Design review of a minibinder against a DUF4325 domain-containing protein

The target is a DUF4325 domain-containing protein from Gammaproteobacteria.

Target sequence: MKTKKLKNIVVTDFHPKPYGRYTTDGPGCELSSGEVFRDKVLAPALRDYDLVHVDLTGYNRYGRSFLDEAFGGLIRESGFNYQELKEKLTYDHESVKSILQVIDERIEAAERDRNS

Starting binder sequence: SYAERFEALLKQFEQLAIQGKFTDEDADDLARIEMAVVGNGRVTEEDYRAARSLYREIVRRAAAQ

Co-folded model of the target and the binder:
């Protein structure tokens, strides 16, 4: 009997203080940005695992640009659609729940843009 | 030092975030200052003053609501 493969991603293991949208936005963004997190960590995990959970706990000051590029960019740039993400992707933050609302909204916006 | 003052402001931003007063857009504004600090290799007076200005704006906005 085959069980589903689960990957748990701790965002602070990727970078202690993630910031920026693109690798080219400015100094440090080659290591910290939403583009880097998406392309090096999140999208590969979604391709390799049945279920991916992203733990955002440990940092409270994620920017809109980072969240939009990391998560909305899955649809815009990485070839996923909304249904795939609903089936495979979960995320949480123990303290700052508004971060989750931003992620939800950015994924939904990217799906709307894909269908327009 | 400006580095110590900048670090103290980061602690204040952390408290604002815990209180729900630090938005994802404020975090983008702080990120631009972080890029400058990384690029300079140190915290300059200008970097500190930019962070202080951001802090004051967030507090003013919170008080007006």
């Amino acid at each position: 009997m085959k069980t589903k493969k689960l990957k748990n991603i701790v965002v602070t293991d990727f970078h202690p203080k993630p910031y920026g949208r693109y690798t080219t936005d400015g100094p440090g963004c080659e290591l910290s940005s939403g583009e880097v997190f998406r392309d090096k960590v999140l999208a590969p995990a979604l391709r390799d695992y049945d279920l991916v959970h992203v733990d955002l706990t440990g940092y409270n000051r994620y920017g809109r640009s980072f969240l939009d590029e990391a998560f909305g960019g899955l649809i815009r740039e990485s070839g996923f659609n909304y249904q795939e993400l609903k089936e495979k992707l979960t995320y949480d933050h123990e303290s700052v729940k508004s971060i989750l609302q931003v992620i939800d909204e950015r994924i939904e916006a990217a799906e709307r843009d894909r269908n327009s | 030092s400006y580095a110590e003052r900048f670090e103290a402001l980061l602690k204040q931003f952390e408290q604002l975030a815990i209180q729900g007063k630090f938005t994802d857009e404020d975090a983008d504004d702080l990120a631009r200052i972080e890029m400058a600090v990384v690029g300079n290799g140190r915290v300059t007076e200008e970097d500190y003053r930019a962070a202080r200005s951001l802090y004051r704006e967030i507090v003013r906005r919170a008080a007006a609501q």

Every structure here is a computed model of target and binder, and every outcome is a prediction rather than a measurement.

The first candidate makes the change D24→K in helix 2 of the starting binder, which serves as the reference until a candidate betters it. D24 forms a salt bridge and a backbone-to-backbone hydrogen bond with target R64, and rests against target V102. The change is predicted to render the binder far less potent at binding the target. The binder docks differently, and K24 finds no lasting partner. A positive charge beside R64 is probably repelled.

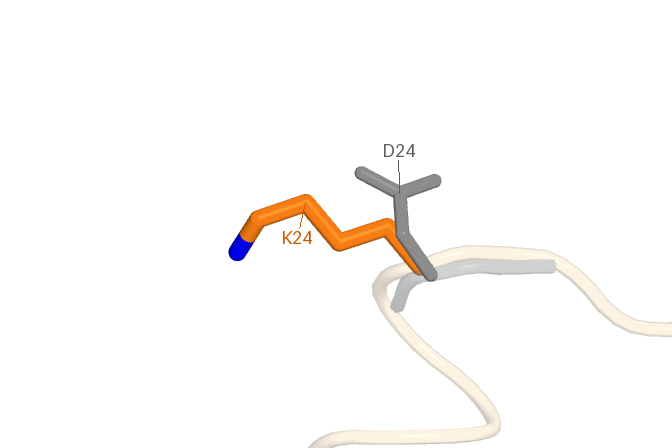
D24→K with the old binder laid onto the new pose, old side chain gray and new one orange; target residues, blue in close-ups, are too distant to appear here. The close-ups each come from a single predicted structure, whose polar contacts are dashed; some don't hold up in repeat predictions, and the text doesn't count them.

F13→N replaces a helix 1 ring that only grazes target R61. With it in place, predicted binding is much weaker than for the reference. The pose shifts and N13 makes no stable contact with the target. Since the ring touches so little, its hydrophobic bulk may matter mainly for supporting the binder's own helices.

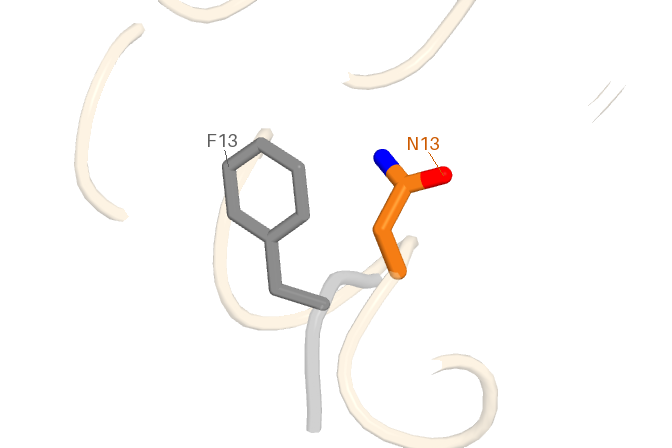
F13→N with the old binder laid onto the new pose and no target residue near enough to draw.

D28→E lengthens a helix 2 acid that sits against target G63, R64 and S65, hydrogen bonding to the backbone of the last two and to the S65 side chain. According to the prediction, the change makes the binder far worse at holding the target. No reliable pose emerges. The charge is unchanged, so the likely problem is reach: an extra methylene would carry the carboxylate past its partners.

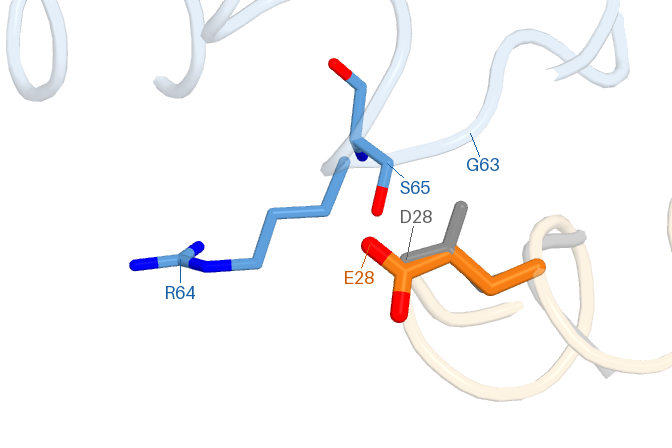
D28→E laid onto the reference pose, with target G63, R64 and S65.

E14→S changes a helix 1 residue that hydrogen bonds to target N60 and forms a salt bridge with target R61. It renders the binder much less potent in the model, which cannot place it with confidence. Serine is short and neutral, and losing the charge pair with R61 is a plausible cause.

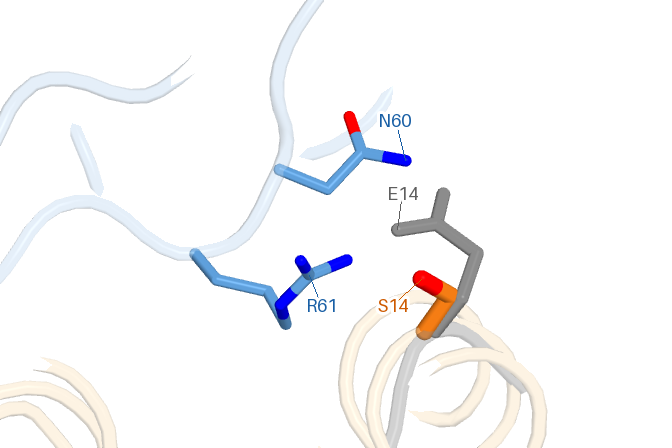
E14→S laid onto the reference pose, with target N60 and R61.

F13→L puts an aliphatic side chain where the binder's ring brushes target R61. With leucine in place, computed binding is far weaker than for the reference. The binder adopts another pose, in which L13 has no steady hold on the target. Hydrophobicity alone seems insufficient here, perhaps because a shorter, branched side chain fills the space poorly.

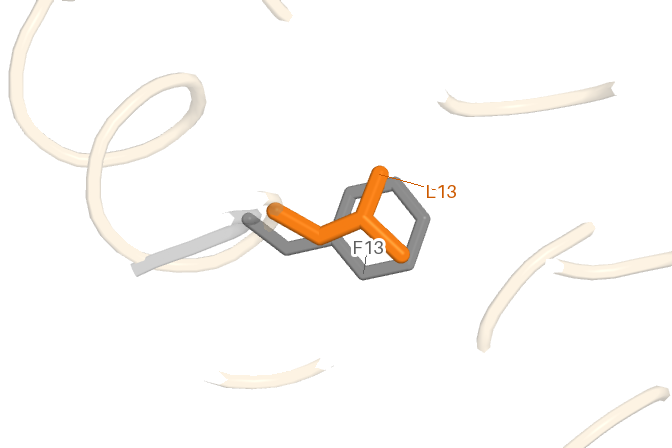
F13→L with the old binder laid onto the new pose and no target residue within drawing range.

E14→W swaps the binder's partner for target N60 and R61 for a large aromatic residue. The prediction is that this makes the binder much worse at holding the target. There is no dependable pose to inspect. Tryptophan can stack against arginine, but here that apparently cannot stand in for a salt bridge.

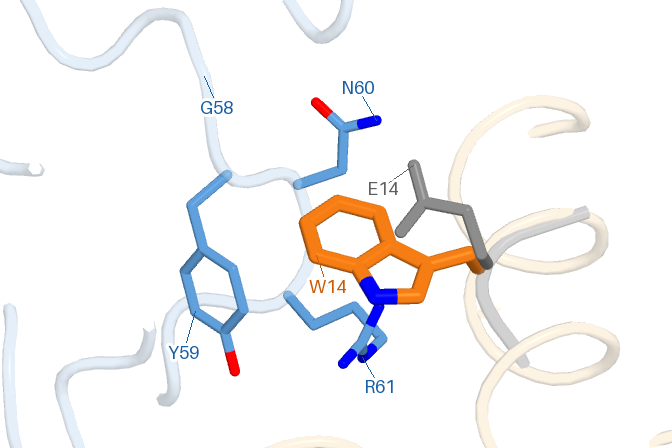
E14→W laid onto the reference pose, with target G58, Y59, N60 and R61.

M35→R alters a helix 2 residue that nestles against target Y19, D25 and C29. The change is expected to render the binder far less potent. The model settles on no clear arrangement. Although arginine could in principle pair with target D25, the patch around Y19 and C29 probably prefers a flexible, nonpolar side chain.

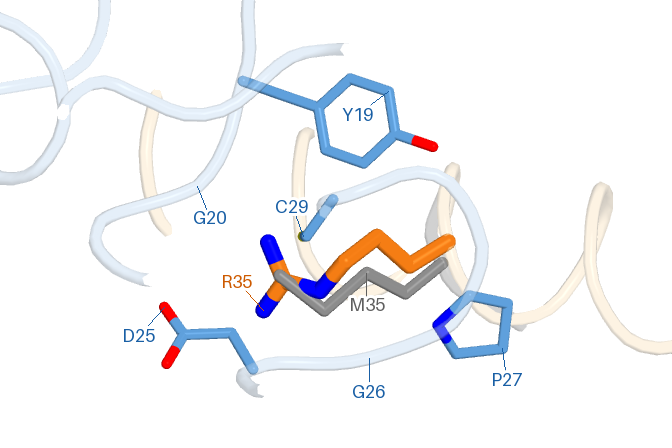
M35→R laid onto the reference pose, with target Y19, G20, D25, G26, P27 and C29.

A27→N enlarges a helix 2 residue in faint contact with target R61, Y62 and G63. With it in place, predicted binding is much weaker than for the reference. N27 does press against R61 and Y62 and hydrogen bonds to their backbone, so the contacts alone do not explain the loss. The larger polar group may crowd the loop, or cost more to desolvate than its bonds repay.

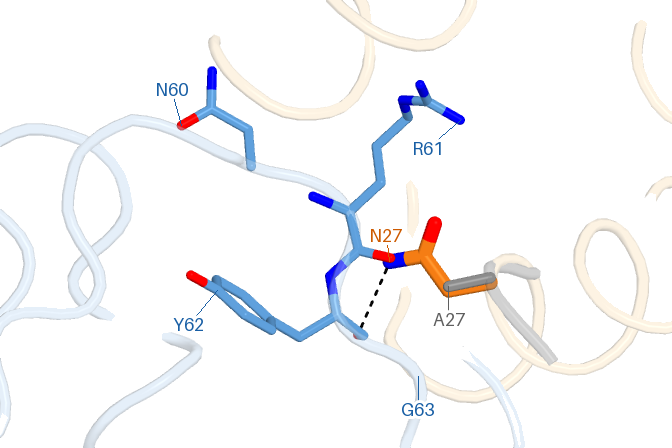
A27→N with target N60, R61, Y62 and G63.

A17→G removes a helix 1 methyl group that lies against target N60. According to the prediction, this makes the binder far worse at holding the target. No trustworthy pose results. Glycine gives up the small packing surface and tends to loosen helices, and either effect could be responsible.

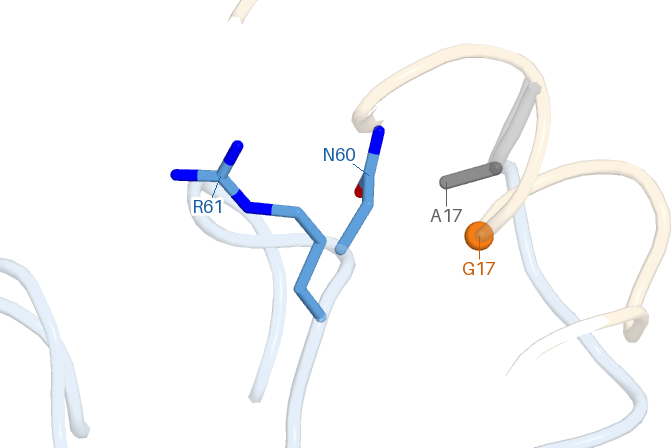
A17→G with target N60 and R61.

E34→K reverses the charge of a helix 2 residue that just reaches target Y19. It is predicted to render the binder much less potent. The docking becomes uncertain. So light a contact hardly accounts for this, but target K17 and R61 are nearby and may repel a lysine.

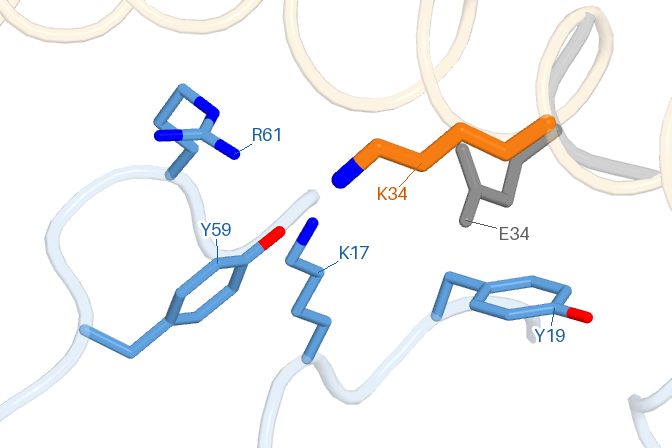
E34→K laid onto the reference pose, with target K17, Y19, Y59 and R61.

D24→A trims the binder acid that pairs with target R64 and touches target V102. With alanine in place, modelled binding is stronger than for the reference, and this candidate becomes the reference. A24 keeps the backbone hydrogen bond and still lies against R64, while binder E25 takes over the salt bridge. The neighbouring glutamate may simply be better placed to meet the arginine.

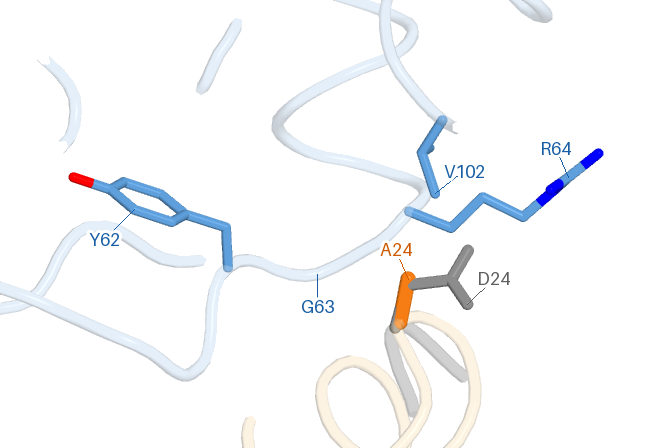
D24→A with target Y62, G63, R64 and V102.

E25→R changes the helix 2 residue that now leans on target R64 and pairs with its charge. The model has this making the binder far worse at holding the target. The pose changes and R25 has no persistent contact. Two facing arginines probably turn an attraction into a repulsion.

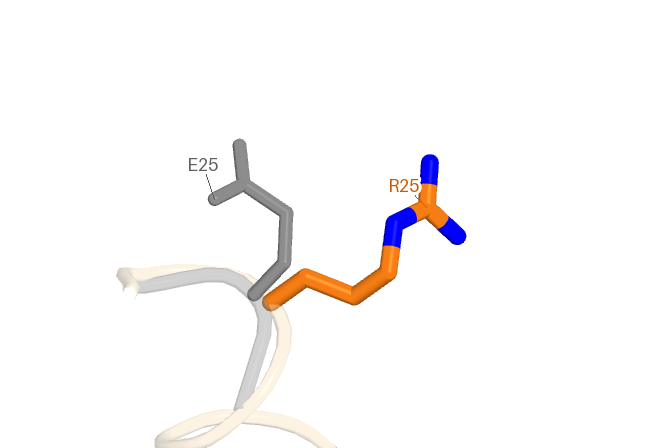
E25→R with the old binder laid onto the new pose and no target residue close enough to show.

A17→E adds an acid where the binder's alanine, in this reference, only skims target N60, R61 and V96. The change renders the binder much less potent in the prediction. E17 packs against N60 and V96 and hydrogen bonds to N60, while binder E14 loses its own bond to N60. The longer side chain may crowd this spot and unsettle the acid one helical turn away.

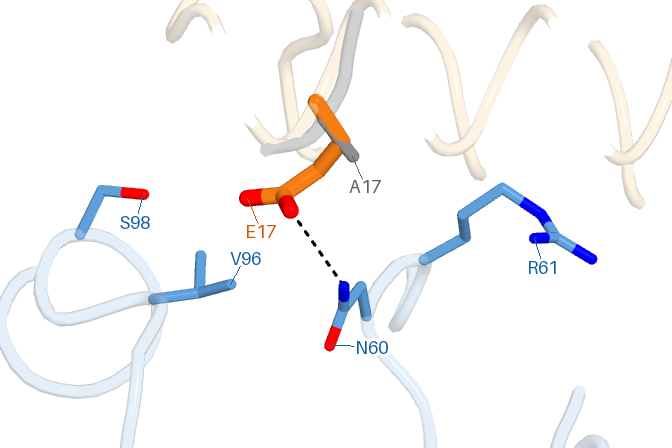
A17→E with target N60, R61, V96 and S98.

D28→N puts an amide in place of the binder carboxylate held against target G63, R64 and S65. With it in place, computed binding is far weaker than for the reference. N28 keeps the hydrogen bonds to R64 and S65 but packs only against G63. This suggests that the charge itself matters, as a carboxylate accepts stronger hydrogen bonds and complements the nearby arginine.

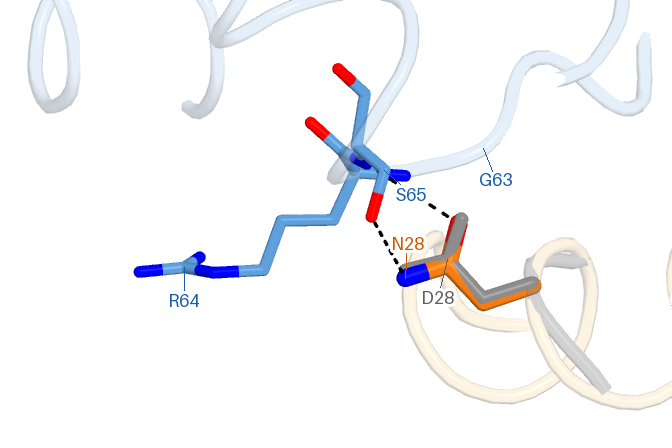
D28→N with target G63, R64 and S65.

A27→G removes the binder methyl group that lightly meets target R61, Y62 and G63. According to the prediction, it makes the binder better at holding the target, and it joins D24→A in the reference. G27 touches the same residues just as lightly, but binder L30 now packs against R61. Dropping the side chain may let helix 2 settle closer to the loop, which would also fit the result with asparagine.

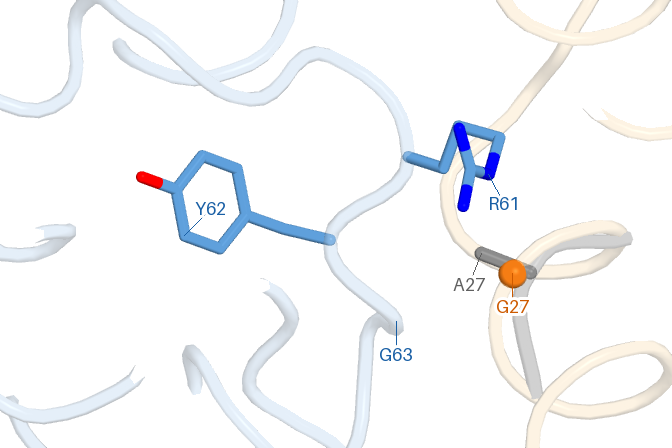
A27→G with target R61, Y62 and G63.

E14→W is tried on this new background, where the binder's glutamate lies against target N60 and R61, with a hydrogen bond to the first and a salt bridge to the second. It is again predicted to render the binder far less potent. The pose is unresolved, suggesting that the helix 2 changes do not relieve the need for an acid here.

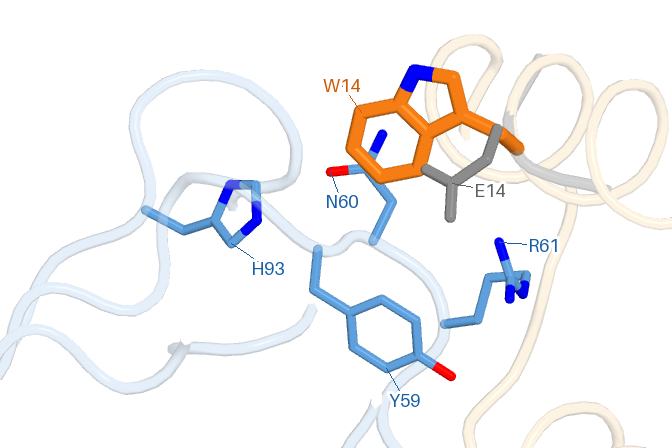
E14→W laid onto the reference pose, with target Y59, N60, R61 and H93.

E14→D shortens that same partner of target N60 and R61 by one methylene. With aspartate in place, predicted binding is stronger than for the reference, so this change is also carried forward. D14 retains only the salt bridge to R61, and the contacts do not explain the gain. A shorter acid may hold the arginine with less loss of flexibility, and the bond to N60 appears dispensable.

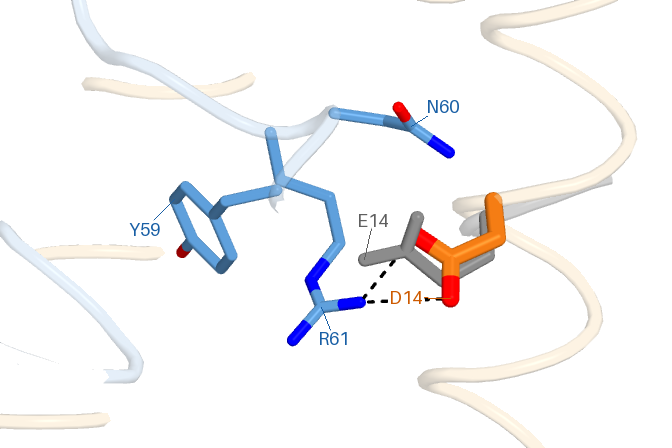
E14→D with target Y59, N60 and R61.

F13→M replaces the binder's ring, which by now rests against target R61. In the model it makes the binder no better or worse at holding the target, and the reference keeps F13. M13 only grazes R61, while binder L10 gains a backbone hydrogen bond to that residue. Long, unbranched methionine can probably fill the ring's space in a way that leucine and asparagine cannot.

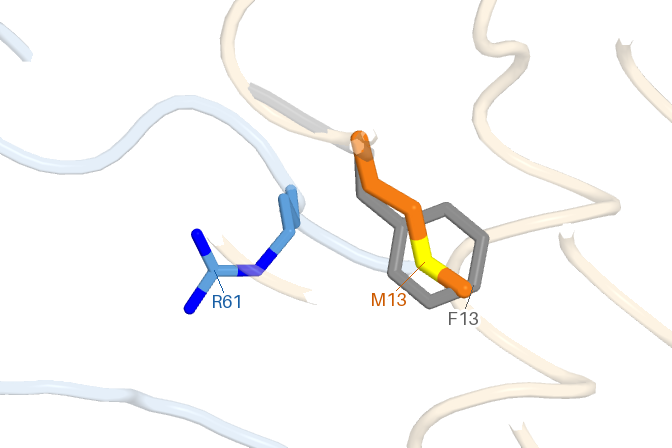
F13→M with target R61.

Q12→K adds a positive charge at a helix 1 position with no regular target contact. It is predicted to render the binder neither more nor less potent, and is not kept. K12 also stays clear of the target, and added packing of binder E25 against target R64 brings no evident benefit. The lysine is probably tolerated because it lies outside the interface.

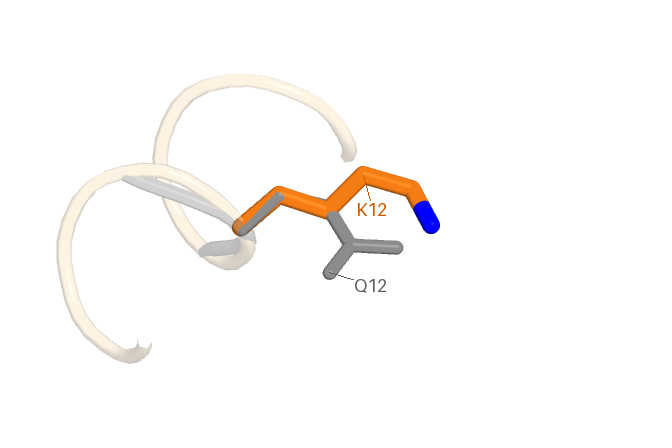
Q12→K, with no target residue near enough to draw.

The best design overall carries D24→A + A27→G + E14→D. It is predicted to bind far better than the start, with a confidently modelled interface.

Final binder sequence: SYAERFEALLKQFDQLAIQGKFTAEDGDDLARIEMAVVGNGRVTEEDYRAARSLYREIVRRAAAQ

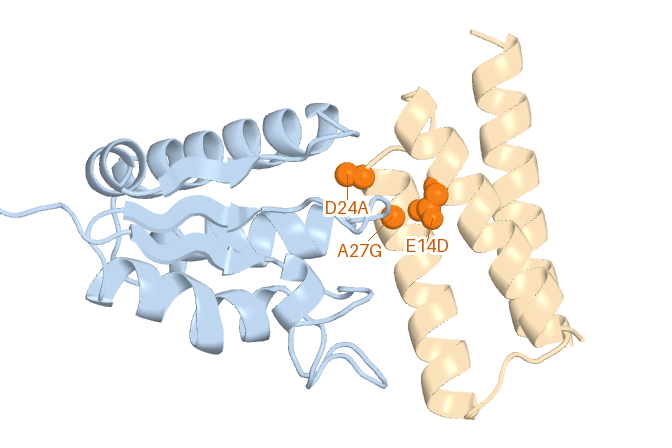
The whole final complex, with the target pale blue, the binder pale orange and side chains that differ from the start as orange spheres.

The predictions favor a binder that presents acids to the target stretch from N60 to S65. Binder position 28 needs aspartate, apparently for both its length and its charge, to engage the backbone of target R64 and S65. Position 14 needs an acid for target R61, with aspartate ahead of glutamate. Target R64 is best served by alanine at binder position 24, which keeps the backbone hydrogen bond, and glutamate at 25, which supplies the salt bridge.

Around those acids, the predictions favor glycine at binder position 27, alanine at 17, phenylalanine or methionine at 13, and methionine at 35 against target Y19 and C29. In the final model, binder L10, F22 and L30 also flank target R61, binder E7 pairs with target K17, and binder V38 meets target P27, although no candidate tests those positions. The changes to avoid are positive charge at binder positions 24, 25, 34 or 35, loss of the acid at 14 or 28, a longer side chain at 17, 27 or 28, glycine at 17, and leucine or asparagine at 13.